The nanobody covered a surface of the CRISPR-associated protein Cas6 C-terminal domain-containing protein from Propionibacterium that was made largely of strands and loops, with acidic residues alongside aromatic and small nonpolar ones. All structures and outcomes below were computed, and none was tested in the laboratory.

Target sequence: MPDRSRGVASRRVAAIRWELRTRRPYPAWAGILATDRLRHLVVSGLDESTDPEDFLLTGHGAGPLTEHRFGYHAHAHWLWIEDDEQHVVGLALWCRPGLAAPQRDRVLSVRRLSRPDFNDAGFQPGDLSISGVGSAADALPELGSGLVSTAWASAVPYLLTLHTKRSRQWEDVVAQDVQRYLDHYYGVGAVRLITLQFGRAASNYRTSRWDPADSPSEAVWIERMEVDVPLTGPVCLGRHSHFGFGRFVPLADGLVTDPGLP

Starting nanobody: QVQLVESGGGLVQPGGSLRLSCAASGITSSSFFSGWYRQAPGKQRELVARSYKKRLPVYADSVKGRFTISRDNDKSTVYLQMNSLKPEDTAVYYCNILVYLRSQGVAEESWGQGTQVTVSS

The two are predicted to dock like this:
């Protein structure tokens, strides 16, 4: 570490993981309600902030300043973690540049996923206990964090931003949408989509946040996304990727290992 | 290691029915995507049907209403019931399973060797 004088107080935290305990099982199809609520609980009171570090939490009002200092789409991802029974059992924050100590401590102070003042059948309030703090690789292994791969599969539906008719051009629209988000996250021309295998998601996932102006999105399950350069997890793409949708995990056959890899 | 063996293919007349089976071994969880793909000579492989736990299956438009995917978790077997078969359904049919290893943050895809379905008079 080139500047030890900044010590522990200057170390940035890229990932925070909570275990979520609810009275009844929390259905994964309602996961976006939990992540949107978690974000709200953290960012409440920051609406008027001019601190660039707070923009990593809010994502609003940060545009050119955040992009100049931290890179594109650097603000926090609010993610849900589900088990094999499709229940939400954890929540996570992932923020690629990492959070400075004041913002980290604000996030760590959230100890309960409290019910907002509205009726939504899927949402389950519950207790939050910190179970991981540090790098994404250390705190969020469920996201494939730190793993490097050219092949990826969605672990949660990918949501489209482009409107499409259900027609013969559907495949091209989805590939274009995915390529657009690869460009947004990694830079234009940095990552090229090679292969995309997907199907419509015949699921009842709630795809909109609490905001009534947020329209439902079309969803696909991406069985295989191959790219021309290896990506390092986490990989989150598509509409509402900062709220848990479009989260990918590496496919085992695409993993890049040490130099001994054939 | 998940290993898949397809069976149930064969020669059938137009309008006939076949039931494909995909026996899976090495699966330690019921949490997996399962699907059937087909590939006719000179064409790209295409999705026929896909299923995941309690979600409604997804079908290709060309087979919707005629084909039904199902599974028996006790036998670790995935089925494709094919009714009202047409000559254009002639292809090698492949079983595919995608298993999520959630604690490791990785998914594993497995393919069977394929079973031939031929629909001709």
């Amino acid at each position: 570490m080139p500047d030890r004088s900044r010590g522990v107080a200057s170390r940035r935290v890229a990932a925070i993981r909570w275990e979520l305990r609810t009275r009844r099982p929390y259905p994964a199809w309602a996961g976006i309600l939990a992540t949107d609520r978690l974000r709200h609980l953290v960012v409440s009171g920051l609406d008027e902030s001019t601190d660039p570090e707070d923009f990593l939490l809010t994502g609003h009002g940060a545009g050119p300043l955040t992009e100049h200092r931290f890179g594109y789409h650097a603000h926090a991802h609010w993610l849900w973690i589900e088990d094999d029974e499709q229940h939400v059992v954890g929540l996570a924050l992932w923020c690629r540049p990492g959070l400075a100590a004041p913002q980290r401590d604000r996030v760590l102070s959230v100890r309960r996923l409290s019910r907002p003042d509205f009726n939504d059948a899927g949402f389950q309030p519950g207790d939050l206990s910190i179970s991981g703090v540090g790098s994404a690789a250390d705190a969020l292994p469920e996201l494939g964090s730190g793993l490097v791969s050219t092949a990826w599969a969605s672990a949660v539906p990918y949501l489209l931003t482009l409107h499409t008719k259900r027609s013969r051009q559907w495949e091209d629209v989805v590939a274009q949408d995915v390529q657009r988000y690869l460009d947004h996250y990694y830079g234009v021309g940095a990552v090229r989509l090679i292969t995309l295998q997907f199907g419509r998601a015949a699921s009842n996932y709630r795809t909109s946040r609490w905001d009534p102006a947020d329209s439902p999105s079309e969803a696909v399950w991406i069985e295989r996304m191959e790219v021309d350069v290896p990506l390092t997890g986490p990989v989150c793409l598509g509409r509402h990727s900062h709220f848990g949708f479009g989260r990918f995990v590496p496919l085992a056959d695409g993993l890049v290992t040490d130099p001994g890899l054939p | 290691q998940v290993q898949l063996v397809e069976s149930g293919g064969g020669l059938v007349q137009p309008g006939g029915s076949l039931r494909l089976s995909c026996a899976a071994s090495g699966i330690t969880s019921s949490s997996f995507f399962s699907g059937w793909y087909r590939q006719a000579p000179g064409k790209q492989r295409e999705l026929v049907a896909r299923s995941y736990k309690k979600r409604l299956p997804v079908y290709a438009d060309s087979v919707k209403g005629r084909f039904t995917i199902s599974r028996d978790n006790d036998k670790s077997t995935v089925y494709l019931q094919m009714n009202s078969l047409k000559p254009e359904d002639t292809a090698v049919y492949y079983c595919n399973i995608l298993v999520y290893l959630r604690s490791q943050g990785v998914a594993e895809e497995s393919w069977g060797q394929g079973t031939q379905v031929t629909v001709s008079s």

Residues are numbered sequentially along each chain, without an antibody numbering scheme. Each variant was made from, and compared with, the best design so far, called the template.

## Variant 1: Y100A

Y100A, in CDR3, was predicted to weaken binding greatly. The tyrosine had lain against target S154, A155 and V249 and hydrogen-bonded to the S154 backbone. Alanine is probably too small to fill that space, and the complex could no longer be modelled reliably.

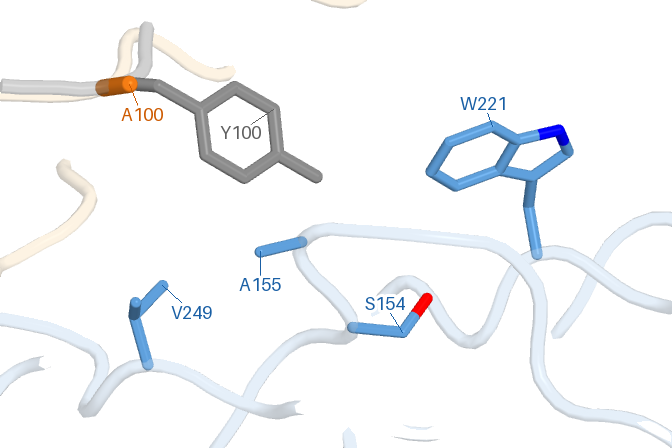
Y100A near target S154, A155, W221 and V249, with the old side chain gray, the new one orange and the target blue. The close-ups each come from a single predicted structure, whose polar contacts are dashed; the text goes by what most predictions agree on, which may be fewer bonds.

## Variant 2: G105T

The CDR3 substitution G105T was computed to be highly unfavorable. The glycine had grazed target P141, E142, G144, L147, V249 and P250, whereas the variant had no dependable placement. A side chain may crowd this spot, or the loop may need glycine's backbone freedom.

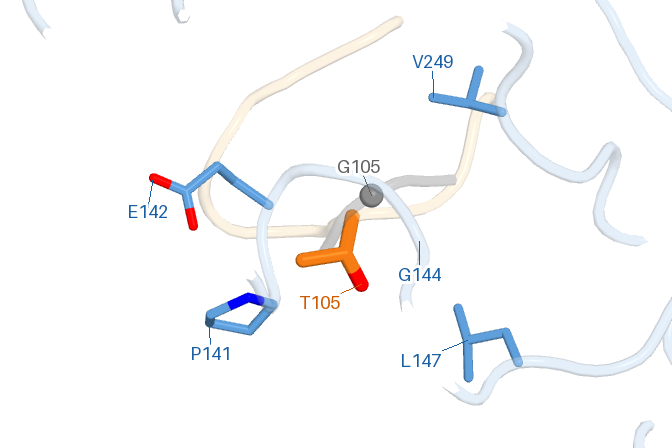
G105T beside target P141, E142, G144, L147 and V249.

## Variant 3: L56F and E109L

With L56F in CDR2 and E109L in CDR3, predicted binding was sharply reduced. L56 had only brushed target A202, while E109 had formed a salt bridge with target R224, close to the like-charged D253. No reliable complex emerged, and either the added bulk or the lost charge could have been responsible.

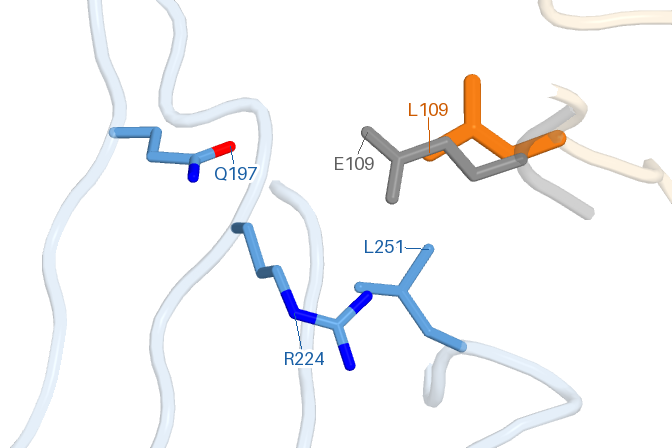
E109L, overlaid on the template's pose, near target Q197, R224 and L251.

## Variant 4: V58T

V58T, in CDR2, left predicted binding essentially unchanged. Valine and the similarly shaped threonine both just reached target R200 and A202, so the added hydroxyl apparently mattered little. The substitution was not kept.

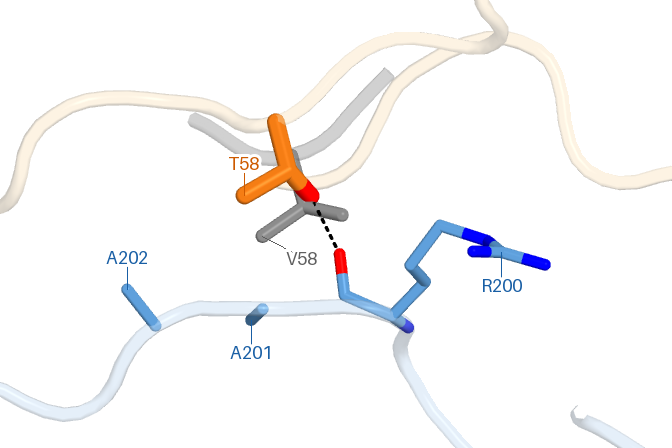
V58T next to target R200, A201 and A202.

## Variant 5: A107P

A107P, in CDR3, was expected to hurt binding badly. The backbone of A107 had hydrogen-bonded to the backbones of target P250 and A252. Proline lacks an amide hydrogen and restricts the chain, which plausibly broke this pairing and left the binder's position uncertain.

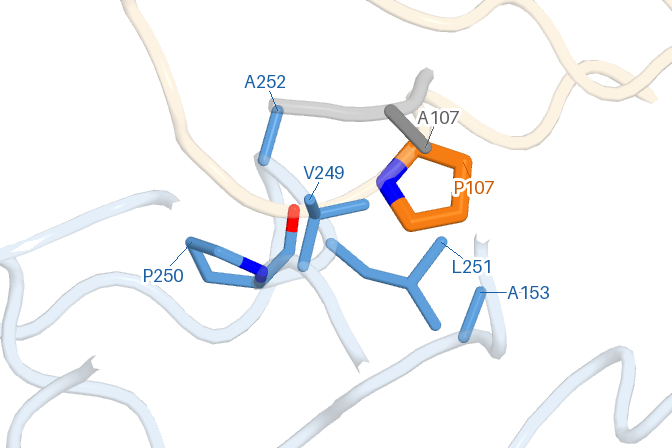
A107P, overlaid on the template's pose, with target A153 and V249 to A252.

## Variant 6: F32L

F32L, in CDR1, was predicted to strengthen binding. The phenylalanine had made no consistent target contact, but leucine settled against target A155. Binder Y52 also gained contact with target A201 and E223, including a hydrogen bond to the latter. In exchange, binder S31 left target D84, F33 left W221, and framework Y37 lost its hydrogen bond to E223.

The smaller side chain may have let the neighboring loops seat differently. This variant became the template.

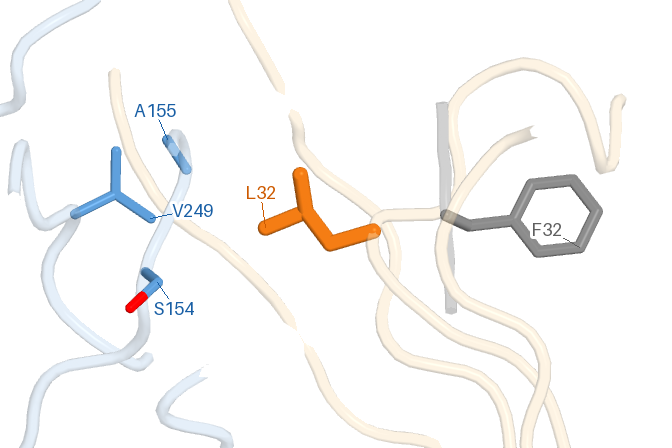
F32L near target S154, A155 and V249, with the old binder overlaid on the new pose.

## Variant 7: F33W and G105E

Combining F33W in CDR1 with G105E was computed to be strongly unfavorable. F33 had rested against target E223, and G105 had lain near target E142, which a glutamate might repel. Both substitutions added bulk, and the unreliable model could not show which mattered.

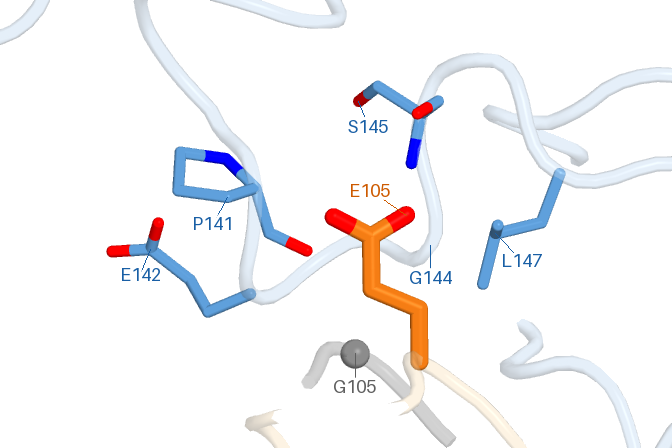
G105E, overlaid on the template's pose, beside target P141, E142, G144, S145 and L147.

## Variant 8: Y100V

Predicted binding was much reduced by Y100V. In this template, Y100 touched target V249 and hydrogen-bonded to R247 and the E142 backbone, while valine held no lasting contact. Binder K53 also lost its hydrogen bond to the target A155 backbone, and R55 lost those to Q86 and Y205. Like alanine, valine probably lacked the reach to anchor CDR3.

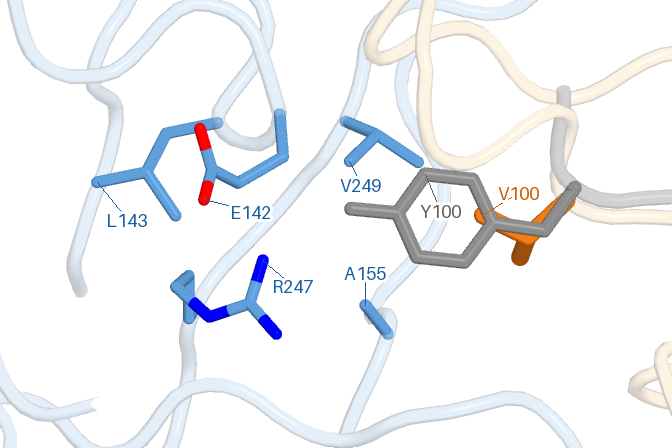
Y100V among target E142, L143, A155, R247 and V249.

## Variant 9: Y52D and G105V

Y52D in CDR2, together with G105V, was predicted to weaken binding severely. Y52 had leaned on target A201, W221 and E223 and hydrogen-bonded to E223. Aspartate would put a negative charge near that glutamate, and valine might crowd the glycine's site. No trustworthy complex was obtained, and the effects could not be separated.

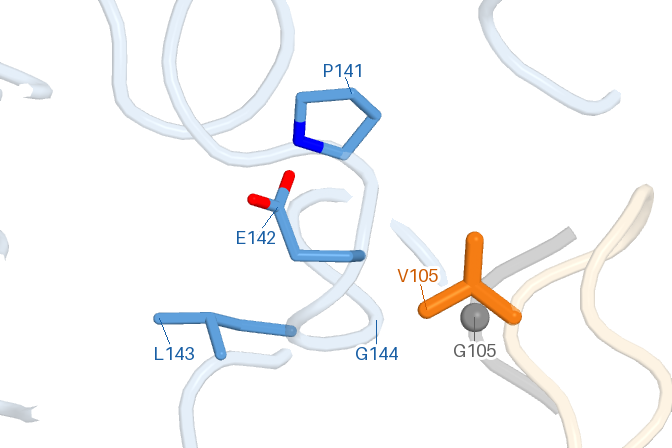
G105V beside target P141, E142, L143 and G144.

## Variant 10: R50S and A107M

R50S in CDR2 and A107M were jointly expected to hurt a great deal. Serine could not replace the salt bridge from R50 to target E223. Methionine can still make backbone hydrogen bonds, so any harm at position 107 might have come from its size. The binder's placement was too uncertain to tell.

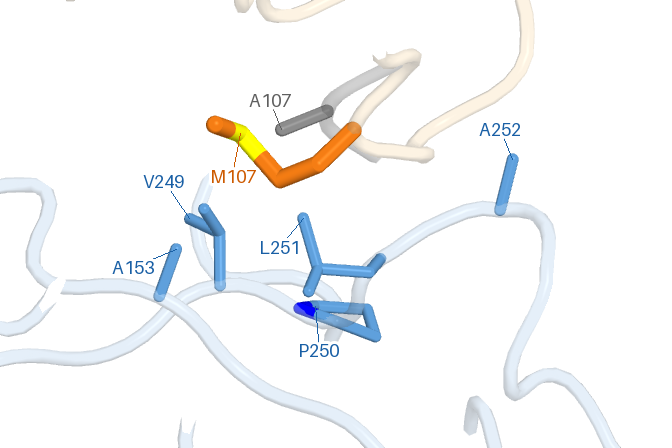
A107M, overlaid on the template's pose, with target A153 and V249 to A252.

## Variant 11: K54G and Q104L

With K54G in CDR2 and Q104L in CDR3, predicted binding was improved. K54 had touched target Q86, a contact glycine gave up. Q104 had skimmed target P141 and L147, and leucine skimmed only L147. Binder R50 gained packing against target E223, K53 replaced R55 as the hydrogen-bond partner of target Y205, and V106 lost contact with target A252.

These contacts did not clearly explain the gain, though glycine may have eased the CDR2 turn. Both substitutions entered the template.

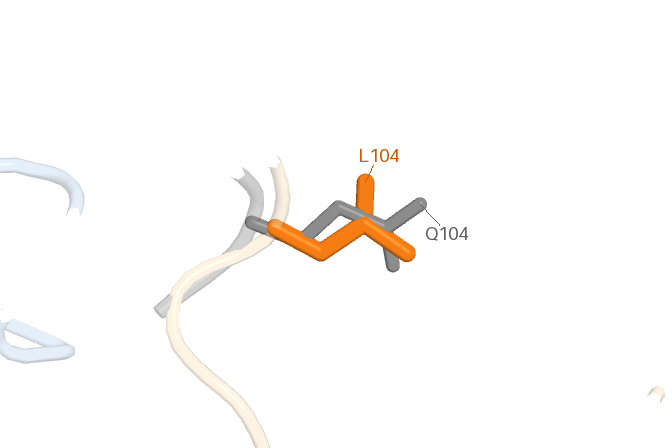
Q104L, with no target residue close enough to be drawn.

## Variant 12: P57T

P57T, in CDR2, was computed to be about neutral. Neither proline nor threonine engaged the target consistently, which suggested that the position contributed little. The template retained its proline.

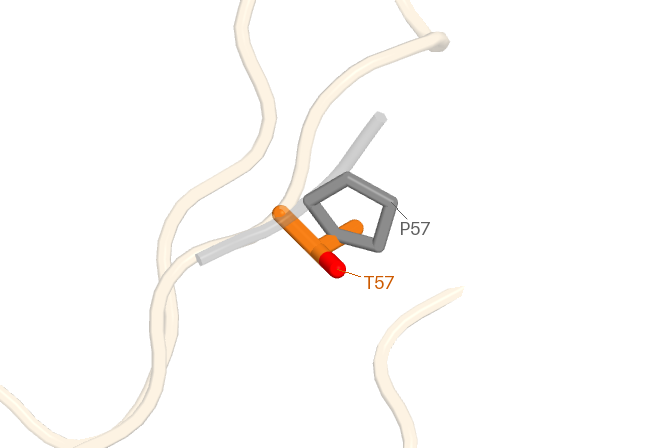
P57T, with no target residue near enough to show.

## Variant 13: L56I and A107P

The pair L56I and A107P was predicted to weaken binding drastically. L56 had sat against target A202, and A107 had paired with the target backbone at P250 and A252. The complex was again unresolved, as with A107P alone, so little could be learned about isoleucine.

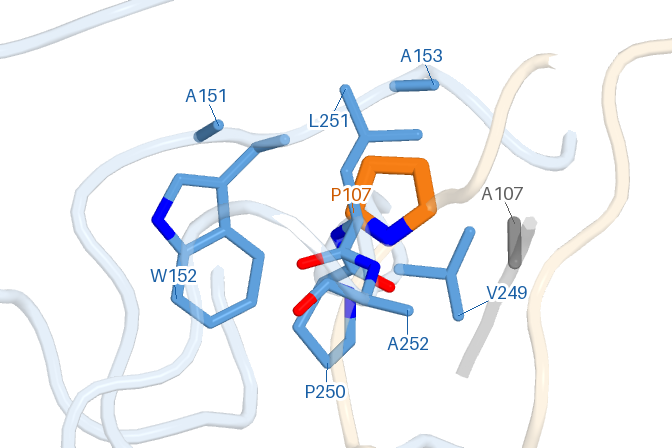
A107P, overlaid on the template's pose, with target A151 to A153 and V249 to P250, L251 and A252.

## Variant 14: R50N and G105K

R50N with G105K was computed to be very unfavorable. Asparagine removed the charge that had paired with target E223, and lysine put a long side chain where glycine had skirted target P141 to G144. Either could explain why no credible arrangement was found.

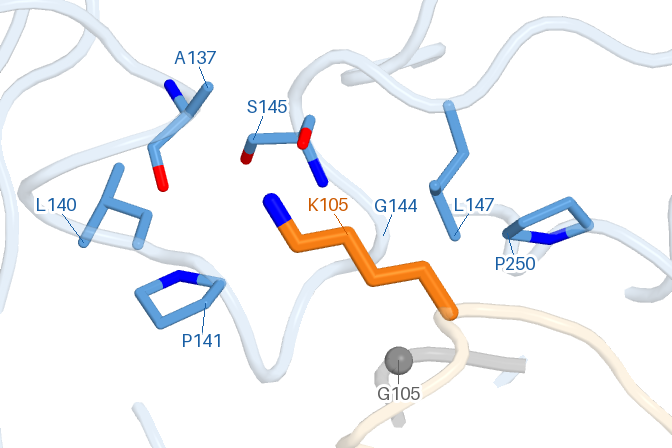
G105K, overlaid on the template's pose, near target P141, G144, S145, L147 and P250.

## Variant 15: S30H and K53V

Predicted binding was reduced by S30H in CDR1 plus K53V in CDR2. Histidine touched target D84, as serine had. Valine still contacted target Q86 and W221, but lacked the salt bridge from K53 to E82 and its hydrogen bonds to Q86, Y205 and the A155 backbone.

Binder R102 picked up a salt bridge to target E82, while R50 lost packing against E223 and E109 came near the like-charged D253. The lost lysine network was the likelier cause, although neither substitution was tried alone.

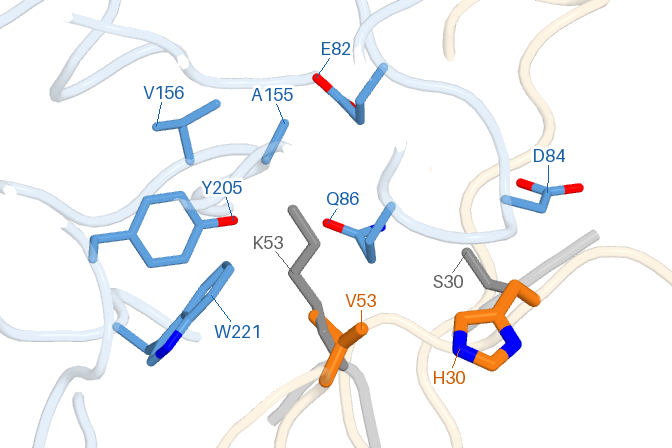
K53V and S30H with target E82, D84, Q86, A155, V156, Y205 and W221.

## Variant 16: T28I and L56S

T28I in CDR1 and L56S were together expected to help binding. T28 had been marginally in touch with target D84, and isoleucine had no regular partner. Serine exchanged leucine's nonpolar contact with target A202 for a hydrogen bond to its backbone, and binder R102 gained contact with target E82.

The new hydrogen bond was a plausible contributor, but its effect was not isolated. Both substitutions were carried forward.

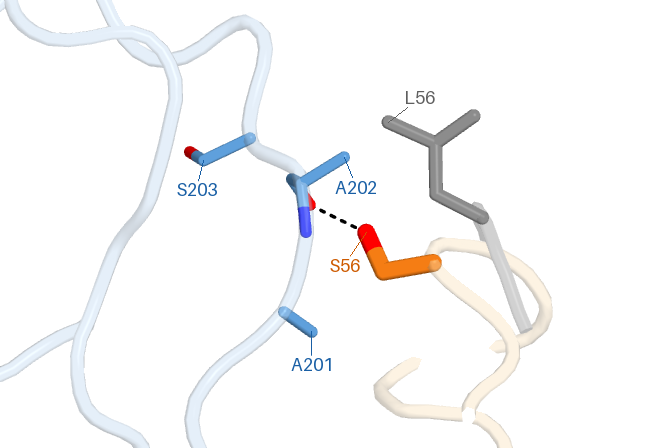
L56S next to target A201, A202 and S203.

## Variant 17: L32T and Y100F

L32T with Y100F was predicted to weaken binding substantially. Threonine lost leucine's contact with target A155. Phenylalanine lay against target S154, A155 and V249 but, lacking a hydroxyl, made no hydrogen bonds to E142 or R247.

The binder shifted, so that Y52 lost packing against target E223 and K53 lost its salt bridge to E82 and backbone bond to Q86. New contacts from binder F33 to target W221, L98 to E223 and E109 to R224 apparently did not compensate. Either substitution could have driven the shift.

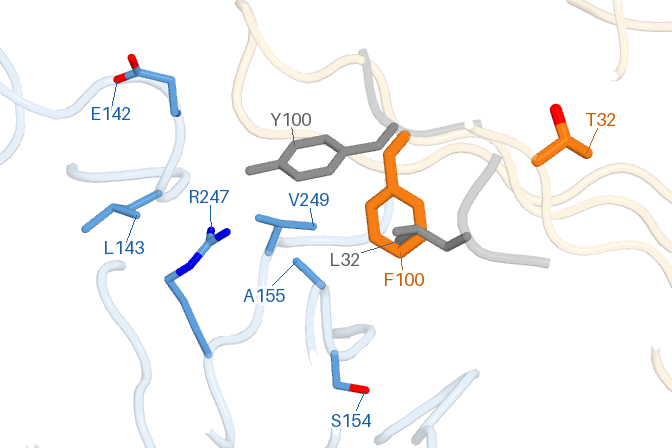
Y100F and L32T among target E142, L143, S154, A155, R247 and V249.

## The final design

The best design was variant 16, which carried T28I, F32L, K54G, L56S and Q104L. Its interface was modelled with confidence, and its predicted binding was far better than that of the starting nanobody.

Final nanobody: QVQLVESGGGLVQPGGSLRLSCAASGIISSSLFSGWYRQAPGKQRELVARSYKGRSPVYADSVKGRFTISRDNDKSTVYLQMNSLKPEDTAVYYCNILVYLRSLGVAEESWGQGTQVTVSS

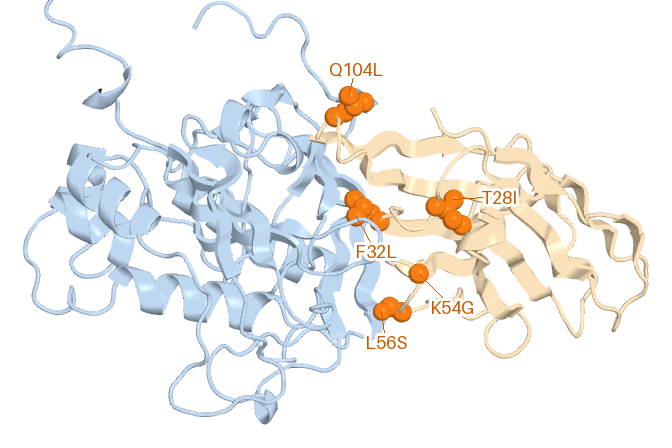
The whole final complex, with the target pale blue, the binder pale orange and side chains that differ from the start as orange spheres.

## What the target wants

In CDR3, the predictions favored tyrosine at binder position 100, long enough to reach target A155 and V249 and able to hydrogen-bond to E142 and R247. They also favored glycine at 105 and a backbone at 107 free to pair with target P250 and A252. In CDR1, leucine at 32 suited target A155 better than phenylalanine.

The acidic patches were met by binder R50 and Y52 at target E223, K53 at E82, and R102 at D84. This argued for long basic side chains and an aromatic hydrogen-bond donor, though none was tested alone. Serine at 56, bonded to the target A202 backbone, was favored as part of a pair, while positions 57 and 58 tolerated threonine.

The predictions argued most clearly against small residues at 100, proline at 107 and side chains at 105, where only threonine was tried alone. On the weaker evidence of paired substitutions, they also disfavored removing the positive charge at 50 or 53.